User: A methionine sits among the phenylalanines on a helical stretch of my target, a DUF952 domain-containing protein from Chlorarachniophyceae. What suits a nanobody at this site?

Target: MAQKQEIIYHMLEKKEWAACEGKEYYPKTYKQDGFTHATGEAKFLIKIANMFYKESKEEWVCIAIDTNKLKAEVKWEAPAPVGNKKGDESEPKVLFPHIYGPILHAEVVKVYPIVRCDKGEFLSIEGL

Starting nanobody: EVQLVESGGGLVQAGGSLRLSCVASGIGSLAAFMAWYRQPPGNERDWVATIYFSMTKYADSVKGRFTVSRDNAKNTLYLQMNSLEPEDTATYYCWDDLREIWGQGTLVTVSS

The two are predicted to dock like this:
């Protein structure tokens, strides 16, 4: 059973995070998906990074977001694409936090470097 | 309990097309993190494509020819396979990465 958590995690390029200081941050996928992807389990980010971002030459960071400070609405939803869908009550619910709106620097309580090897594989989140 | 059932395999001539389906039974939702794998006869299971929400990724050998997609209302994952080659002959499996569940597989045979 997924638990709602005060701290949720999102990954992005280090330069992308730096560039939005003092501004609203929306990930590149926001227009397509309608929300920002986050997770209550930071190790999930390494799986995603290795699947989709291994070819990136950038440095990446994980931001820890305090949901009590976050002004944007967080909905804990099934990991399926967005819709007005009621889950099957017989299926165990695996819920992920979806952020409907921007993230501000002040809402992030910590930024963790993500460690990569020379060949681009994402290894760990430093400090987590 | 969730089960994955693939269908749509069969015999097709080189250059042809097939669409594979993977239905998640026991339903409510197809997981956001799904993949297709294939196992050629006598070989190991190879990754083909992955879908995570709006993001997709493909093996180099199928890029441009295969398209993964989903229909959440039907709890169905699809693999559209175009320009099929004999090397695409394999049993195709869908994989639920979050639940770590394999489907039973559907055989695709591409004849020259």
């Amino acid at each position: 059973m997924a638990q709602k958590q005060e701290i949720i995690y999102h990954m992005l390029e280090k330069k992308e995070w730096a560039a939005c200081e003092g501004k609203e941050y929306y990930p590149k996928t926001y227009k397509q998906d309608g929300f920002t992807h986050a997770t209550g389990e930071a190790k999930f980010l390494i799986k995603i990074a290795n699947m989709f971002y291994k070819e990136s030459k950038e440095e990446w960071v994980c931001i820890a977001i305090d949901t009590n400070k976050l002004k944007a609405e967080v909905k804990w939803e099934a990991p399926a694409p967005v819709g007005n869908k009621k889950g099957d009550e017989s299926e165990p619910k695996v819920l992920f936090p979806h952020i409907y709106g921007p993230i501000l620097h002040a809402e992030v309580v910590k930024v963790y470097p993500i460690v990569r090897c020379d060949k681009g594989e994402f290894l760990s989140i430093e400090g987590l | 309990e969730v089960q994955l059932v693939e269908s749509g395999g069969g015999l097709v001539q080189a250059g042809g097309s097939l669409r594979l389906s993977c239905v998640a039974s026991g339903i409510g939702s197809l997981a956001a993190f799904m993949a297709w794998y294939r196992q050629p006869p006598g070989n190991e299971r190879d990754w083909v494509a992955t879908i995570y929400f709006s993001m997709t990724k493909y093996a180099d050998s199928v890029k441009g020819r295969f398209t993964v997609s989903r229909d959440n209302a039907k709890n169905t994952l699809y693999l559209q396979m175009n320009s099929l080659e004999p090397e695409d002959t394999a049993t195709y499996y869908c994989w639920d990465d979050l639940r770590e569940i394999w489907g039973q597989g559907t055989l695709v045979t591409v004849s020259s």

Advisor: Every structure and outcome here is predicted, and none is measured. Numbering runs sequentially along each chain, not by an antibody scheme. That methionine, Met51, meets binder Thr50. Nearby, binder Phe33 and Tyr52 cover target Phe44 and Ile48, while binder Phe53 lies among target Phe35, His37, Pro79 and His98. This design is the reference until a candidate outranks it.

User: What does mutating the binder's serine 54 to tyrosine do?

Advisor: The candidate ranks far worse. Ser54, in CDR2, hydrogen-bonds to target Asp33, and with tyrosine the nanobody cannot be placed reliably. The ring may be too bulky for this polar spot.

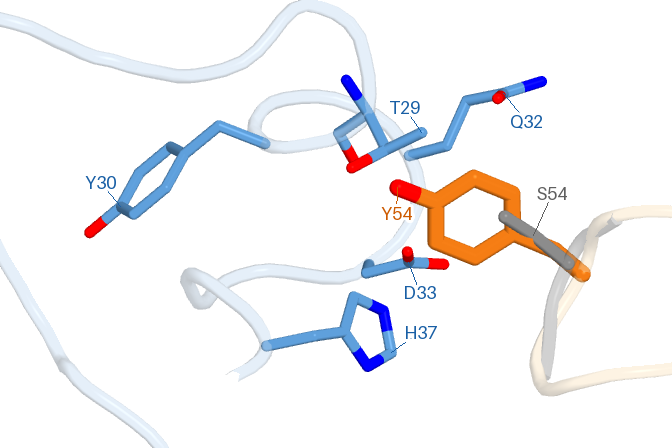
Serine 54 to tyrosine, overlaid on the reference pose, with the old side chain gray, the new one orange, and target residues including Gln32 and Asp33 blue. Each close-up shows one of several predicted models, with close polar atoms joined by dashes; only those that persist from model to model count as bonds in the text.

User: And phenylalanine 53 to tyrosine with leucine 98 to phenylalanine?

Advisor: This pair ranks far better and becomes the reference. Tyr53 keeps the ring contacts with target Phe35, His37 and Pro79 and adds a hydrogen bond to target His98. In CDR3, binder Phe98 stays against target Phe44 and trades Pro79 for Phe96. Both the hydroxyl and the aromatic clustering plausibly help, but their effects cannot be separated.

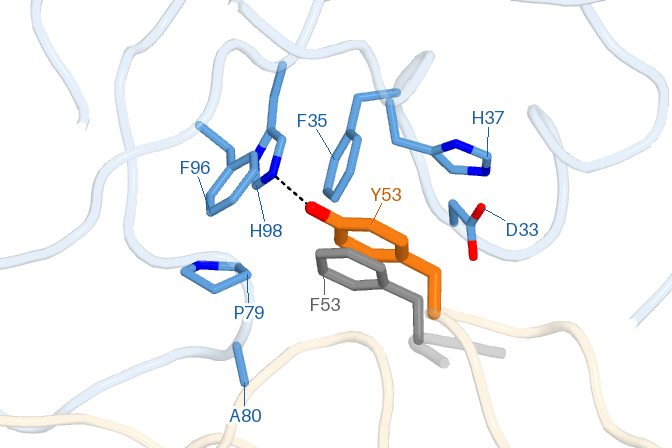
Phenylalanine 53 to tyrosine, among target Phe35, His37, Pro79 and His98.

User: What about serine 29 to asparagine and tyrosine 52 to arginine?

Advisor: It ranks far worse. Ser29 in CDR1 only grazes the target, whereas Tyr52 rests against target His37, Ile48 and Phe52. A charge in that largely nonpolar patch is a likely problem, though no dependable structure emerges to show it.

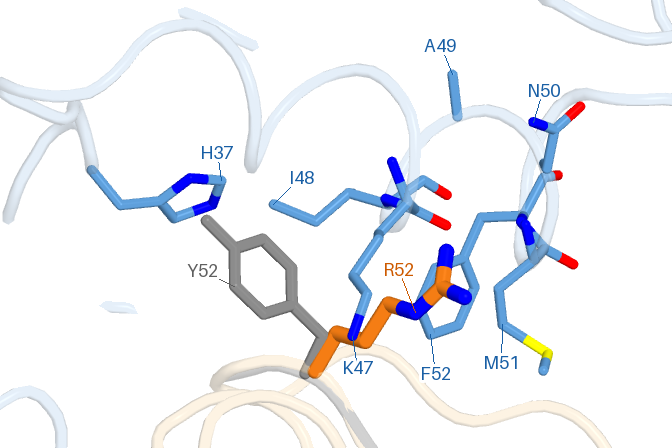
Tyrosine 52 to arginine, overlaid on the reference pose near target His37, Ile48 and Phe52.

User: Tyrosine 53 to histidine, with phenylalanine 98 to leucine?

Advisor: Together they rank far worse. Of their former target partners, His53 retains only His37 and Leu98 only Phe96. The binder shifts, and its Glu100 loses a salt bridge to target Lys47. The smaller side chains seem to underfill the site.

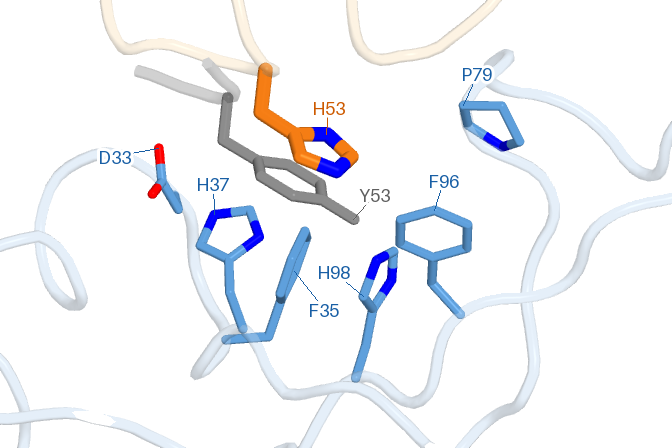
Tyrosine 53 to histidine, beside target Phe35, His37 and His98.

User: How does alanine 31 to leucine fare?

Advisor: It ranks better and is carried forward. Ala31 in CDR1 hardly reaches target Pro79, while leucine lies against both Pro79 and Val94, which probably extends the hydrophobic interface.

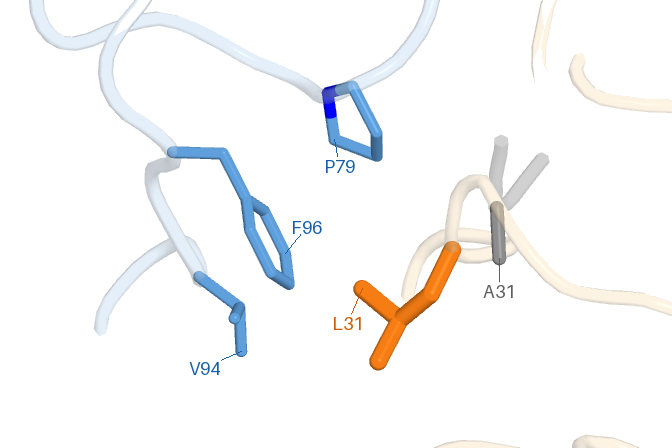
Alanine 31 to leucine, with target Pro79, Val94 and Phe96.

User: And next door, alanine 32 to valine?

Advisor: That ranks worse. Valine keeps target Pro79 and adds Phe96, but binder Leu31 loses target Val94. The branched side chain may gain its contact at its neighbour's expense.

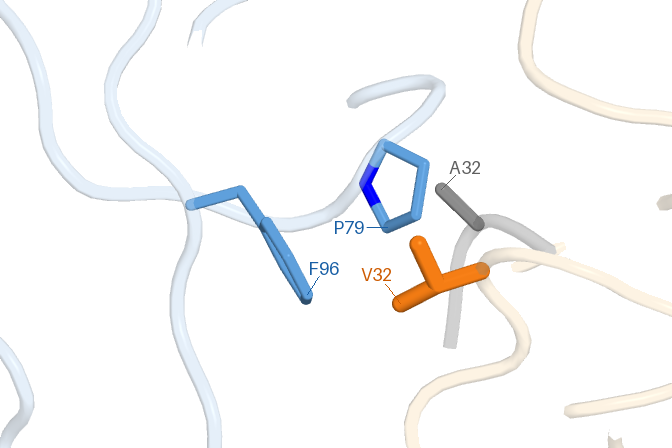
Alanine 32 to valine, beside target Pro79 and Phe96.

User: What of isoleucine 27 to phenylalanine, threonine 50 to methionine and aspartate 97 to arginine?

Advisor: The combination ranks far worse. The binder moves, with Phe27 keeping target Asp88 but losing Glu91, and Met50 meeting target Met51 and Phe52 as threonine does. Asp97's backbone hydrogen bond with target Lys47 gives way to an arginine near that lysine, so repulsion may contribute.

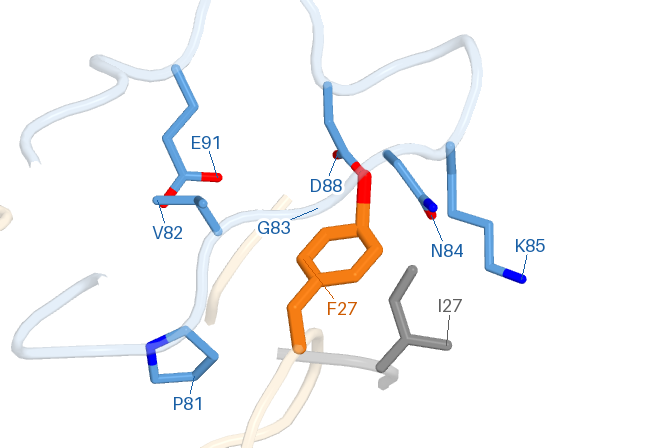
Isoleucine 27 to phenylalanine near target Asp88 and Glu91, with the old binder overlaid on the new pose.

User: Alanine 32 to valine, phenylalanine 33 to leucine and methionine 55 to arginine?

Advisor: This candidate ranks worse. Leu33 keeps target Lys47, Ile48 and Met51 and adds Phe44. Arg55 loses target Thr29 but hydrogen-bonds to target Tyr53. Val32 leaves target Pro79 for Phe44 and Phe96, and binder Leu31 again loses target Val94. Valine is unfavorable alone, so the other mutations need not be at fault.

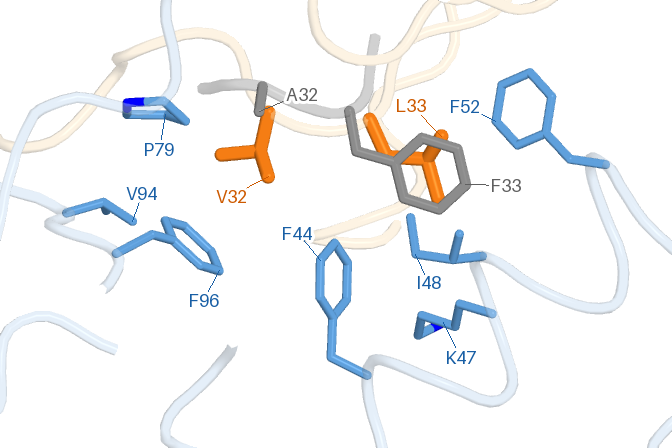
Phenylalanine 33 to leucine and alanine 32 to valine, near target Phe44, Ile48 and Phe96.

User: How about isoleucine 27 to arginine with tyrosine 52 to valine?

Advisor: They rank far worse. Arginine might seem suited to Ile27's acidic target partners, Asp88 and Glu91, yet it finds no lasting contact. Val52 holds target Ile48 and Phe52 but loses His37 as the binder shifts, suggesting that the ring's reach matters.

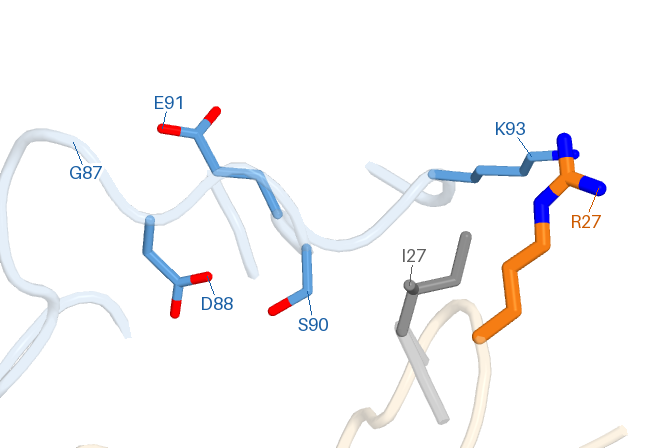
Isoleucine 27 to arginine, near target Asp88 and Glu91.

User: Threonine 50 to aspartate and aspartate 97 to glutamate?

Advisor: The result ranks far worse. Glu97 gains a salt bridge with target Lys47, but Asp50 loses target Phe52 and sets a carboxylate against Met51. Stripping water from that charge may cost more than the bridge returns.

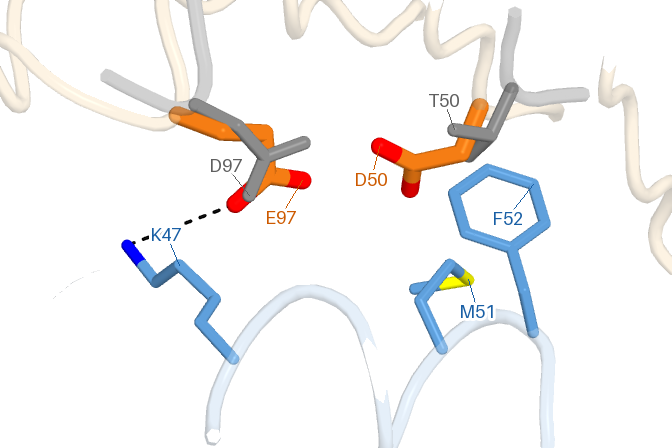
Threonine 50 to aspartate and aspartate 97 to glutamate, with target Lys47, Met51 and Phe52.

User: What happens with isoleucine 27 to valine, leucine 31 to phenylalanine and tyrosine 52 to isoleucine?

Advisor: That set ranks far worse. In a shifted pose, neither Val27 nor Phe31 engages the target consistently, and Ile52 exchanges target His37 and Ile48 for Met51. All the replacements are hydrophobic, so shape appears to matter too.

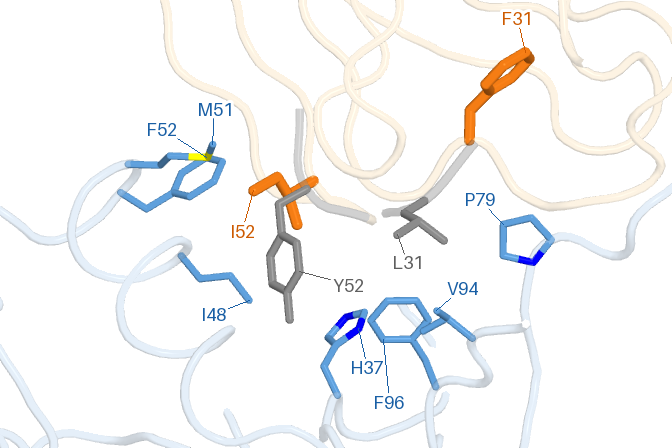
Tyrosine 52 to isoleucine and leucine 31 to phenylalanine, with target His37, Ile48, Pro79 and Val94.

User: Isoleucine 27 to arginine, threonine 50 to phenylalanine and tyrosine 53 to glutamine?

Advisor: Against the reference, it ranks far worse. The binder moves, Arg27 has no stable partner, and Phe50 keeps threonine's contacts. Gln53 still hydrogen-bonds to target His98 but loses Phe35 and Pro79, hinting that the bond cannot substitute for the ring.

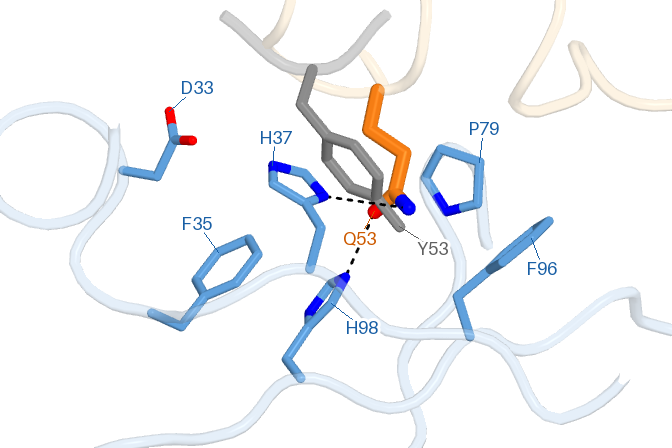
Tyrosine 53 to glutamine, among target Phe35, His37 and His98.

User: And phenylalanine 33 to valine with aspartate 97 to glutamine?

Advisor: This also ranks far worse. Val33 touches target Phe44 and Met51 but loses Lys47 and Ile48, perhaps being too short. Gln97 gives up the backbone bond with target Lys47 and leans on Met51, which binder Trp47, Thr50 and Lys57 no longer cover.

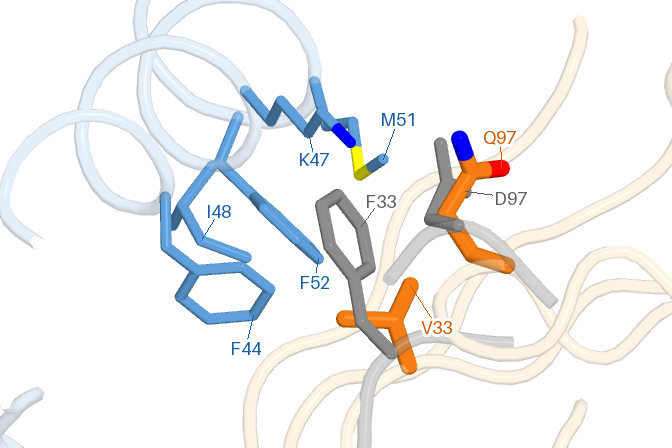
Phenylalanine 33 to valine and aspartate 97 to glutamine, near target Lys47, Ile48 and Met51.

User: What about leucine 30 to asparagine, phenylalanine 33 to leucine and aspartate 97 to alanine?

Advisor: This candidate ranks better and takes over as the reference. Leu30 only brushes target Pro79, whereas Asn30 meets target Lys93 and Val94 and hydrogen-bonds to the latter's backbone. Leu33 preserves the contacts with target Lys47, Ile48 and Met51, while Ala97 loses its backbone bond and makes little contact. The binder resettles, its Leu31 leaving target Val94 and its Tyr53 gaining target Asp33 and Ala80. Asn30's bond may help, but no mutation is isolated.

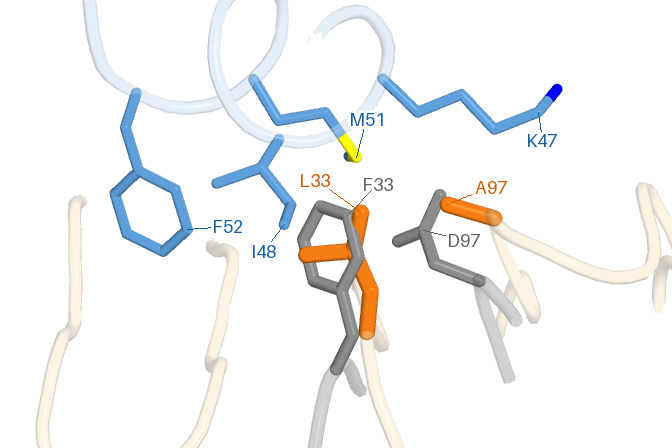
Phenylalanine 33 to leucine and aspartate 97 to alanine, near target Lys47, Ile48 and Met51.

User: Tyrosine 52 to aspartate, lysine 57 to serine and phenylalanine 98 to glutamate?

Advisor: These rank far worse, and the model finds no trustworthy arrangement. In the reference, Tyr52 and Phe98 between them cover target Phe44, Ile48, Phe52 and Phe96, and Lys57 pairs with target Glu55. Acids probably suit that oily surface poorly, and serine cannot form the salt bridge.

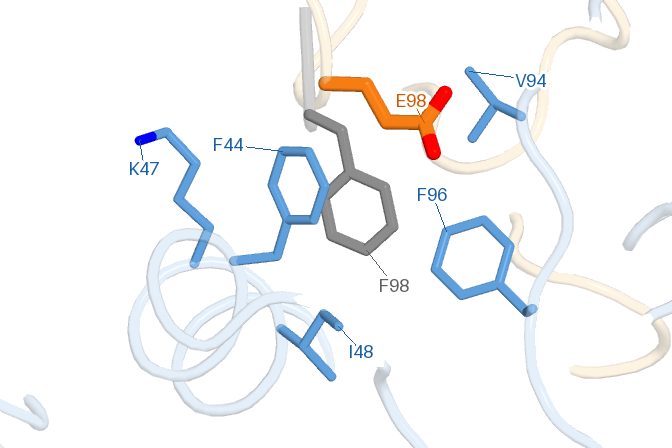
Phenylalanine 98 to glutamate, overlaid on the reference pose near target Phe44, Ile48 and Phe96.

User: How do leucine 31 to tryptophan and lysine 57 to glutamate compare?

Advisor: They rank worse. Tryptophan, like leucine in this reference, merely skims target Pro79. Glu57 still touches target Phe52 but loses the hydrogen bond to its backbone and the salt bridge to Glu55, making charge reversal the likelier cause.

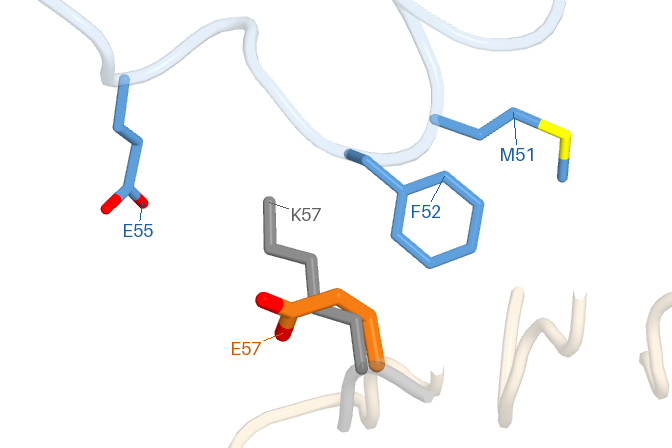
Lysine 57 to glutamate, beside target Met51, Phe52 and Glu55.

User: Alanine 32 to valine, threonine 50 to phenylalanine and tyrosine 53 to serine?

Advisor: The trio ranks worse. Val32 adds target Phe44, and Phe50 reaches nothing new. Ser53 hydrogen-bonds to target His37 but abandons tyrosine's other partners, including Phe35, Pro79 and His98. Both the missing ring and the valine could contribute.

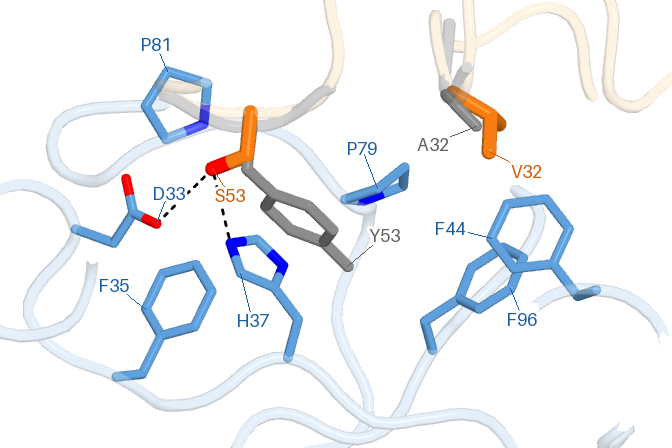
Tyrosine 53 to serine and alanine 32 to valine, with target His37, Phe44, Pro79 and Phe96.

User: Which design comes out best overall?

Advisor: The one carrying Asn30, Leu31, Leu33, Tyr53, Ala97 and Phe98. It ranks far better than the start, and its interface is predicted with confidence.

Final nanobody: EVQLVESGGGLVQAGGSLRLSCVASGIGSNLALMAWYRQPPGNERDWVATIYYSMTKYADSVKGRFTVSRDNAKNTLYLQMNSLEPEDTATYYCWDAFREIWGQGTLVTVSS

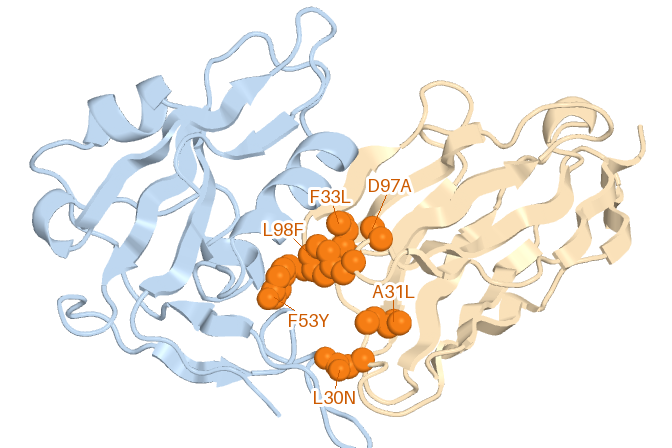
The final complex, with the target pale blue, the binder pale orange and side chains that differ from the start as orange spheres.

User: So what does this target want from a binder?

Advisor: The predictions favor an aromatic core. Binder Tyr52 spans target His37, Ile48 and Phe52, binder Tyr53 combines ring contacts with a hydrogen bond to target His98, and binder Phe98 joins target Phe44 and Phe96. Around this core they favor a small alanine at binder position 32, leucine or phenylalanine at 33, leucine at 31 and a compact, neutral threonine at 50, against target Met51. At the rim, binder Asn30, Ser54, Lys57 and Glu100 supply polar partners for the target's Val94 backbone, Asp33, Glu55 and Lys47, respectively.

They disfavor tyrosine at binder position 54 and valine at 32. Less certainly, since the evidence comes from combined mutations, they also disfavor removing the core rings, placing charges at 50, 52 or 98, and setting like charges beside target Lys47 or Glu55.